User: The target is a SixA phosphatase family protein from Mariniradius.

Target sequence: MLALYLLRHGESTPVNSVSGDIGRNLTSTGREKLLQLAKLLKRKNINFDHLLVSPAKRTMETKSVLESELGDLDFEIDESLYEGIPRALIDAICRQPKEFKSILLVGHNPGISAVASYFSGDNFISLSPGMMAIIYFNLEDWKMLSANSGTLMEILH

Starting minibinder: MEKIRLEYGGREFEVEGLKVYVDDDGPVIFELTKKFYDEEELDEELEKLKEFYEKLREAVREEDESYSVGLFVNVKPEPDHWDVFAVIFITER

Computed backbone of the complex, before any changes:
């Protein structure tokens, strides 16, 4: 069984001319909600074998807030996740080694909502900032994932 | 079927057969749920949807690079028809 955790970064500041979109930071409200999510993950004893994260400031800060409660996570920065097209996210997930049984991906809309919908077989899953979709697959290898091959277990906020 | 007129970035759009959902803090969602019994009609509708998506995405990104448009399409073939569910949504990146 494989577990995929899809997390949209927390609430973020507007674009400004100094940092551009990629440099947008989390708001204080966004950080607080992510801290509550991290505490919830800890209470549920949820662990991740590997983390895929976009290079954007707000996704990296989302990772840091989670780590403040969960401890350091084994992770990889994948630049293809910043542009957010669903194929790029799907490919990044499907190339992961089968030794990883739980993967967290921290990314952006529209791609992260589209991918959650693609895998779960539900109609449309719309992720708000700081929401996490939990999807289980009755499969042994990430390369075998396909449309509607997962079950949406829960959405955490 | 309802016709929807909208304006974005100084551009006008007219779409038919879509439901529109707007929440205070959520994305703007355009949703299609329909059965097709004729493959040519299915292909035409999907092409119209793609054209609307591409034009809307262009207008949204020109106005504010922190926003974009997503497209989700699920076409389920059945013995005598196709069940189509599709969503176009405007969202912050």
């Amino acid at each position: 069984m494989l577990a995929l955790y899809l997390l949209r970064h927390g609430e973020s500041t507007p674009v400004n001319s100094v940092s551009g979109d990629i440099g947008r930071n989390l708001t204080s409200t966004g950080r607080e909600k992510l801290l509550q999510l991290a505490k919830l993950l800890k209470r549920k004893n949820i662990n991740f074998d590997h983390l895929l994260v976009s290079p954007a400031k707000r996704t990296m800060e989302t990772k840091s807030v989670l780590e403040s409660e969960l401890g350091d996570l084994d992770f990889e920065i994948d630049e293809s996740l910043y542009e957010g097209i669903p194929r790029a996210l799907i490919d990044a997930i499907c190339r992961q080694p089968k030794e990883f049984k739980s993967i967290l991906l921290v990314g952006h809309n529209p791609g992260i909502s589209a991918v959650a919908s693609y895998f779960s077989g539900d109609n449309f899953i719309s992720l708000s900032p700081g929401m996490m979709a939990i999807i289980y697959f009755n499969l042994e290898d990430w390369k075998m994932l396909s449309a509607n091959s997962g079950t949406l277990m829960e959405i955490l906020h | 079927m309802e016709k929807i007129r909208l304006e974005y970035g100084g551009r006008e759009f007219e779409v038919e057969g879509l439901k529109v959902y707007v929440d205070d803090d959520g994305p703007v969602i355009f949703e299609l749920t329909k059965k097709f019994y004729d493959e040519e009609e299915l292909d035409e509708e999907l092409e119209k949807l793609k054209e609307f998506y591409e034009k809307l995405r262009e207008a949204v990104r020109e106005e504010d690079e922190s926003y974009s448009v997503g497209l989700f399409v699920n076409v389920k073939p059945e013995p005598d028809h196709w069940d189509v569910f599709a969503v176009i949504f405007i969202t912050e990146r």

Advisor: Every structure and binding effect discussed here is predicted by computation, not measured.

User: The first mutation is D25E. The binder's Asp25 sits in a loop with no steady target contact. What does this do to target engagement?

Advisor: Engagement is probably far weaker, and the mutant has no reliable bound pose. Glutamate keeps the charge and adds only a methylene, so the contacts don't explain the drop. The starting design remains the template, the design that each mutant is made from and compared with.

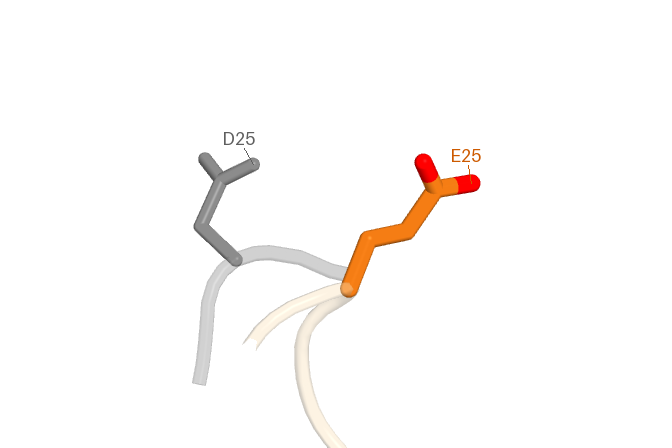
D25E, with no target residue near enough to draw; close-ups show old side chains in gray, new ones in orange and target residues in blue. Each close-up shows one of several predicted models, with close polar atoms joined by dashes; only those that persist from model to model count as bonds in the text.

User: Is binding lost with T33K? Thr33, on the binder's fourth strand, makes no lasting contact with the target.

Advisor: Yes, predicted binding declines sharply, and the complex becomes uncertain. Threonine's branched side chain suits strands, so lysine may support the sheet less well, but no lost contact accounts for the result. The template keeps Thr33.

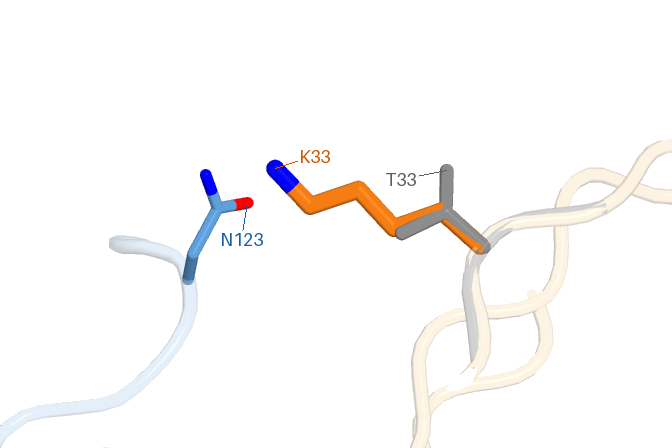
T33K beside the target's Asn123.

User: Asn74, on the binder's fifth strand, just grazes the target's Asn148. Would N74G be worth keeping?

Advisor: No, modelled binding falls steeply, with no dependable placement on the target. The lost contact is small, so a likelier cause is that glycine's flexibility loosens a strand at the interface. Asn74 stays.

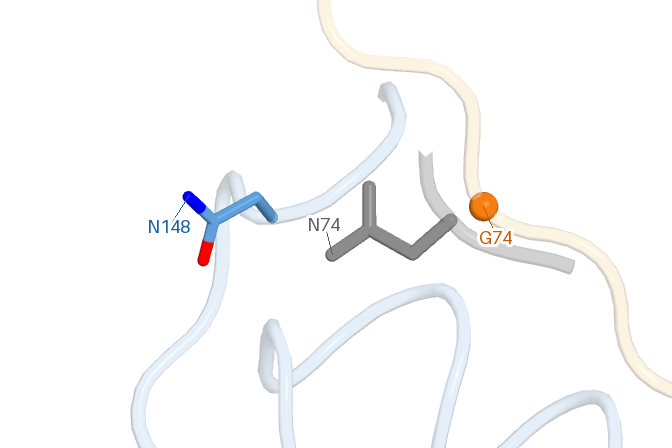
N74G with the target's Asn148.

User: On the same strand, Phe72 rests against the target's Ser117 and Phe124. Is the binder improved by F72N?

Advisor: It appears not; predicted binding is much worse, and no convincing pose emerges. Asparagine is small and polar, and probably cannot replace a broad hydrophobic ring against the target's Phe124. The mutation is dropped.

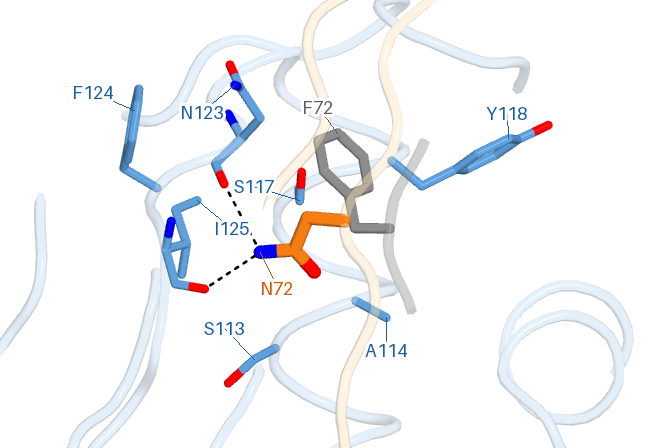
F72N among target residues including Ser117, Tyr118 and Phe124.

User: Arg57 lies in the binder's first helix, without a stable target contact. Would R57Y make a stronger or a weaker candidate?

Advisor: Stronger, the prediction suggests. Tyr57 makes no steady target contact either, so the interface doesn't explain the gain. The aromatic ring might help the binder's own packing. R57Y joins the template.

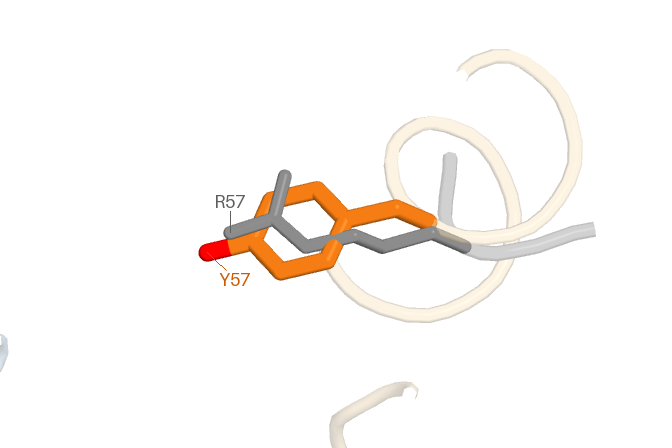
R57Y, with no target residue close enough to show.

User: Phe89, on the binder's sixth strand, packs against the target's Pro110, Ser113 and Phe124. Is F89K bad news for binding?

Advisor: Yes, binding is predicted to weaken. Lys89 still lies against Phe124 but loses Pro110 and Ser113. The binder's Asp25 gains a salt bridge to the target's Arg8 and a hydrogen bond to its Asn109, yet these don't compensate. A slim, charged chain probably covers this largely nonpolar patch less well than a ring. Phe89 stays.

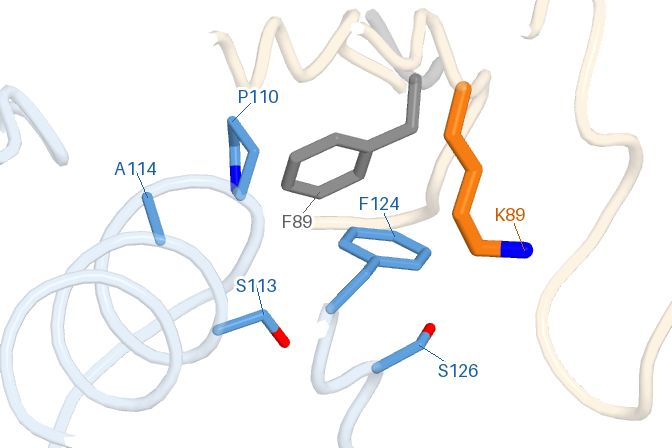
F89K with the target's Pro110, Ser113 and Phe124.

User: What happens to engagement with F72H, replacing the binder ring that meets the target's Ser117 and Phe124?

Advisor: It is probably far weaker, with no trustworthy pose. Histidine is aromatic, but smaller and more polar than phenylalanine. Together with the asparagine result, this suggests the position needs hydrophobic bulk, and that a ring alone is not enough. The template is unchanged.

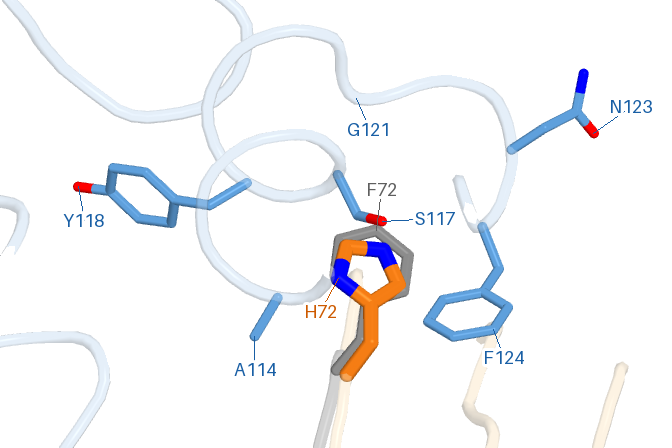
F72H near the target's Ser117, Tyr118 and Phe124.

User: Is binding lost with G70I+F72N+R93L? Gly70, on the binder's fifth strand, brushes the target's Pro110, and Phe72 meets its Ser117 and Phe124. The binder's terminal Arg93 forms salt bridges with the target's Asp21 and Glu83, hydrogen bonds through its backbone to His9, Arg24 and Arg58, and bonds to the backbone of Tyr82.

Advisor: Yes, predicted binding collapses, leaving no reliable pose. F72N did that alone and could be sufficient here. Isoleucine may crowd the target's Pro110, and leucine cannot form salt bridges, but this mutant isolates neither effect. None of the three is kept.

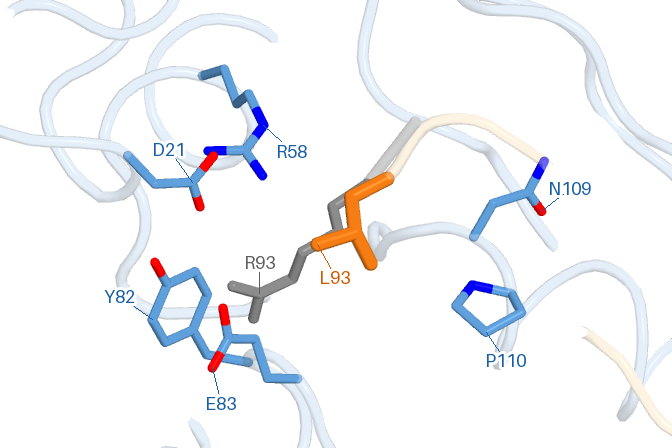
R93L, from the triple mutant, with the target's Asp21, Arg58, Tyr82 and Glu83.

User: Would F89W be worth adopting? It enlarges the binder ring lying on the target's Pro110, Ser113 and Phe124.

Advisor: Not especially; computed binding barely changes. Trp89 keeps Pro110 and Phe124 and trades Ser113 for Ala114, while the binder's Phe85 loses its contact with the target's Asn123. Either large aromatic side chain seems to cover the patch better than lysine does. The template retains phenylalanine.

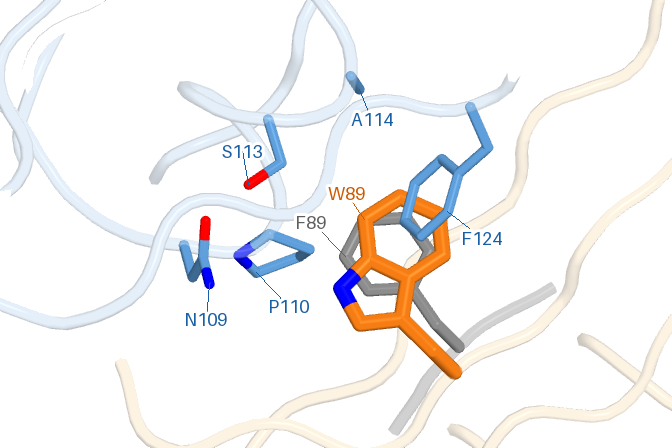
F89W with the target's Pro110, Ser113, Ala114 and Phe124.

User: Is the binder improved by R93P on its own? Arg93 has those salt bridges to the target's Asp21 and Glu83, plus hydrogen bonds with His9, Arg24, Arg58 and Tyr82.

Advisor: It appears not; predicted binding stays about the same. Of those contacts, Pro93 keeps only the backbone hydrogen bond to His9, and the binder's Ser68 also comes off the target's Pro110. The arginine's network may be worth less than it looks, perhaps because exposed salt bridges compete with water. With nothing gained, Arg93 stays.

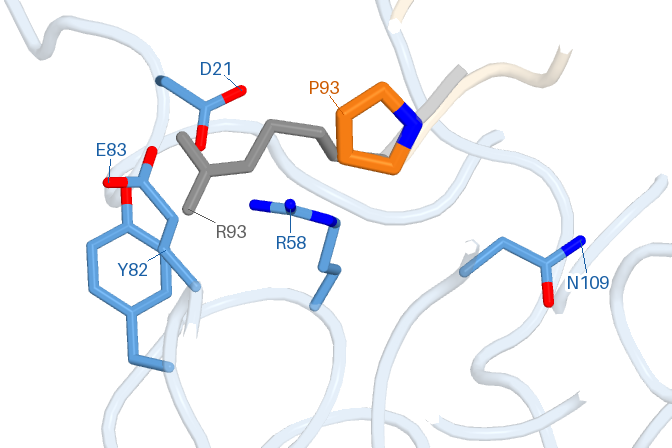
R93P with the target's Asp21, Arg58, Tyr82 and Glu83.

User: Would I29L+E65D+E92Q be a stronger or a weaker candidate? Ile29, on the binder's fourth strand, touches the target's Phe124, and Glu65, in a loop, touches its Val15 and Asp21. Glu92, on the binder's sixth strand, packs and forms a salt bridge with the target's Arg24, while its backbone bonds to Arg8.

Advisor: Much weaker, by prediction, and without a settled pose. Each swap looks mild, but leucine changes the shape facing the target's Phe124, aspartate shortens the loop residue's reach, and glutamine removes the charge paired with Arg24. Any of these could be responsible, and all are discarded.

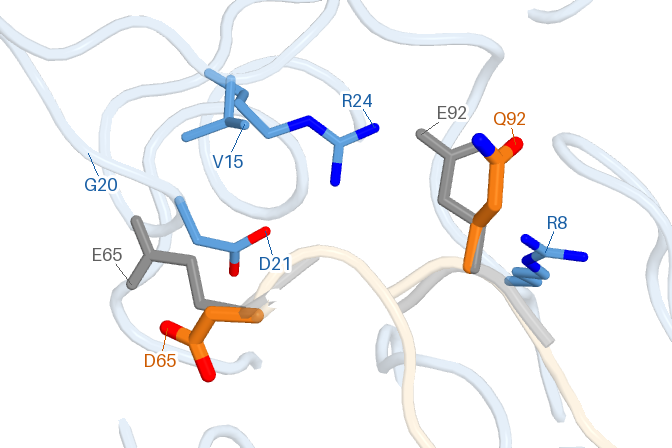
E92Q and E65D with the target's Arg8, Val15, Asp21 and Arg24.

User: Val69, on the binder's fifth strand, has only a glancing contact with the target's Pro110. Is V69M bad news?

Advisor: Yes, it is very bad news for predicted binding, and the pose becomes unclear. So light a contact hardly explains that. Longer, unbranched methionine may disturb the binder's own packing and shift the strand. Val69 is retained.

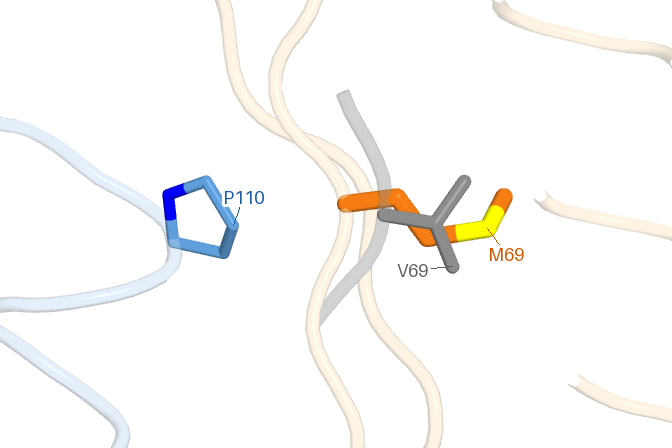
V69M near the target's Pro110.

User: Phe85, on the binder's sixth strand, lies against the target's Asn123 and Phe124. How does F85L affect engagement?

Advisor: Engagement is probably stronger. Leu85 keeps the Asn123 contact and gives up Phe124, so the gain doesn't come from touching more residues. A smaller hydrophobic side chain may simply fit more comfortably against this target loop. The template now carries R57Y+F85L.

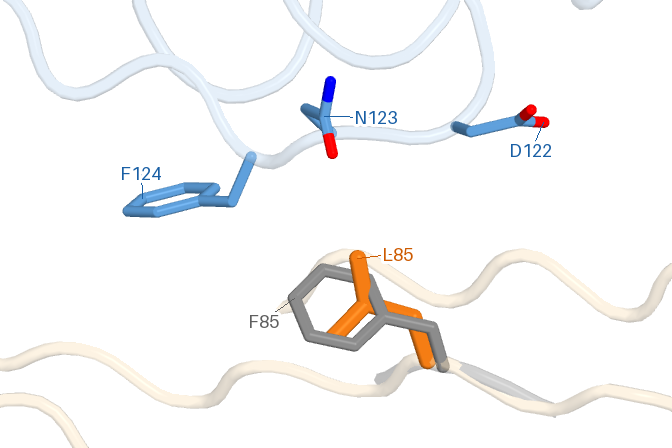
F85L with the target's Asp122, Asn123 and Phe124.

User: Is binding lost with R61L+F89T+R93A? The binder's Arg61, in the first helix, has no steady target contact. Phe89 covers the target's Pro110, Ser113 and Phe124, while Arg93 keeps its polar network around the target's Asp21 and Glu83 and also packs against Tyr82.

Advisor: Yes, modelled binding drops heavily, and no credible pose remains. F89T is a reasonable suspect, since lysine there was unfavorable while position 93 tolerated proline. Still, the three mutations arrive together, so none can be singled out. The template stays as it is.

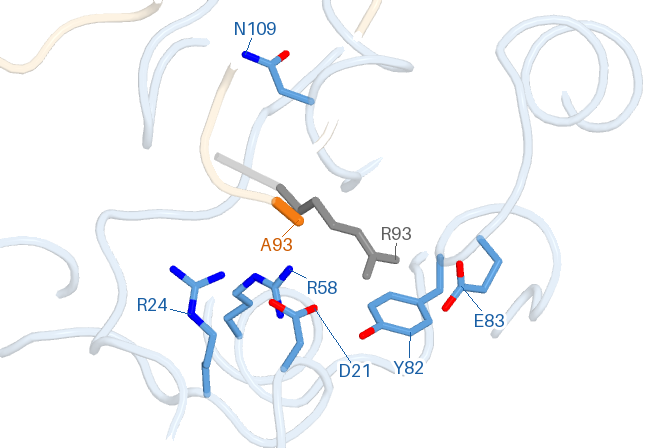
R93A, from the triple mutant, with the target's Asp21, Arg58, Tyr82 and Glu83.

User: Would G70A be worth keeping? The binder's Gly70 only skims the target's Pro110.

Advisor: No, predicted binding declines. Ala70 does pack against Pro110, and the binder gains an Arg61 salt bridge to the target's Glu83 and a Phe72 contact with its Tyr118. However, the binder's Thr91 loses its hydrogen bond to the target's Asn109. Even a methyl group may nudge the sheet out of its preferred seat, which would also fit the isoleucine-containing mutant. Gly70 stays.

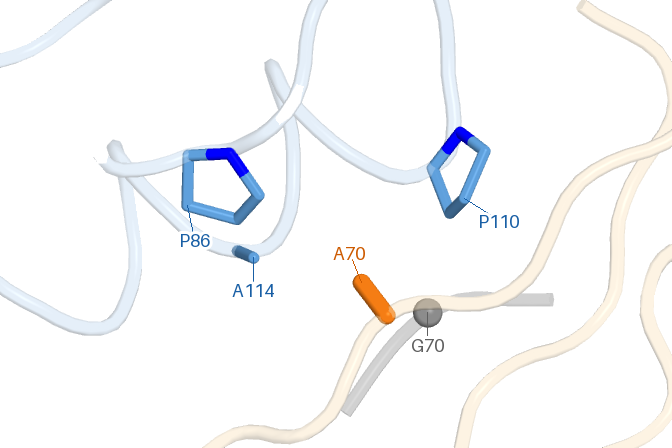
G70A with the target's Pro86, Pro110 and Ala114.

User: Is the binder improved by P27Q+K50E+T91S? Pro27, on its fourth strand, lightly touches the target's Ser126, and Lys50, in its first helix, has no steady target contact. Thr91, on its sixth strand, hydrogen bonds to the target's Asn109 and packs against Asn109 and Pro110.

Advisor: It appears so; predicted binding improves. Gln27 hydrogen bonds to the target's Asn109 and Ser126, Ser91 preserves threonine's contacts, and Glu50 stays off the interface. The binder's Arg61 also gains a salt bridge to the target's Glu83. Glutamine's amide offers bonds that proline's side chain cannot, a plausible source of the gain, but no mutant tests it alone. All three enter the template.

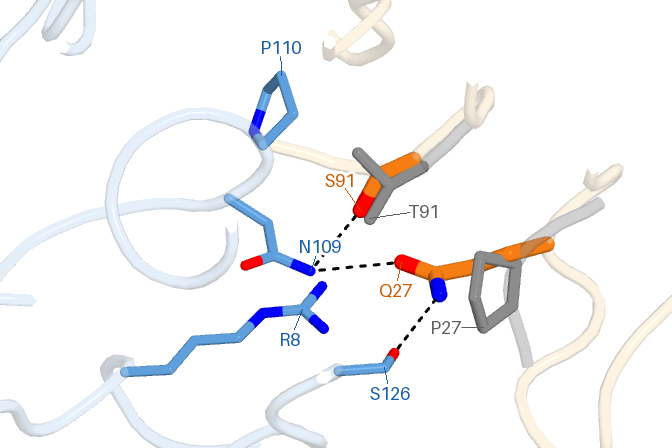
T91S and P27Q with the target's Arg8, Asn109, Pro110 and Ser126.

User: Which design is best overall?

Advisor: The one carrying P27Q+K50E+R57Y+F85L+T91S. It is predicted to bind far better than the start, with a confidently modelled interface.

Final sequence: MEKIRLEYGGREFEVEGLKVYVDDDGQVIFELTKKFYDEEELDEELEKLEEFYEKLYEAVREEDESYSVGLFVNVKPEPDHWDVLAVIFISER

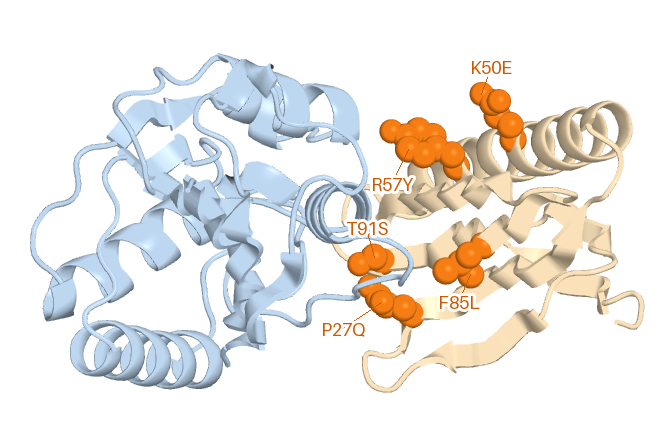
The final complex, with the target in pale blue, the binder in pale orange and side chains that differ from the start as orange spheres.

User: What does this target want from a binder?

Advisor: The predictions favor a sheet presenting hydrophobic side chains to the target's Pro110, Ser113, Ser117 and Phe124. On the binder, that means phenylalanine at 72, phenylalanine or tryptophan at 89, Val87 against the target's Phe124, and leucine at 85 against its Asn123. Glycine at 70 seems to leave room for the target's Pro110.

Around that patch, the favored design is polar. The binder's Gln27 and Ser91 hydrogen bond to the target's Asn109, and its Asp25 and Asn74 bond to Ser128 and Asn148, respectively. The binder's Arg61, Lys76 and Glu92 pair with the target's Glu83, Asp122 and Arg24, though those bridges are not tested individually. Binder position 93 accepts proline despite arginine's many contacts, and Tyr57 helps without touching the target.

The predictions argue against smaller polar residues at binder position 72, lysine at 89, added bulk at 70 and glycine at 74. They also disfavor D25E, T33K and V69M, even though the residues replaced have little or no contact with the target.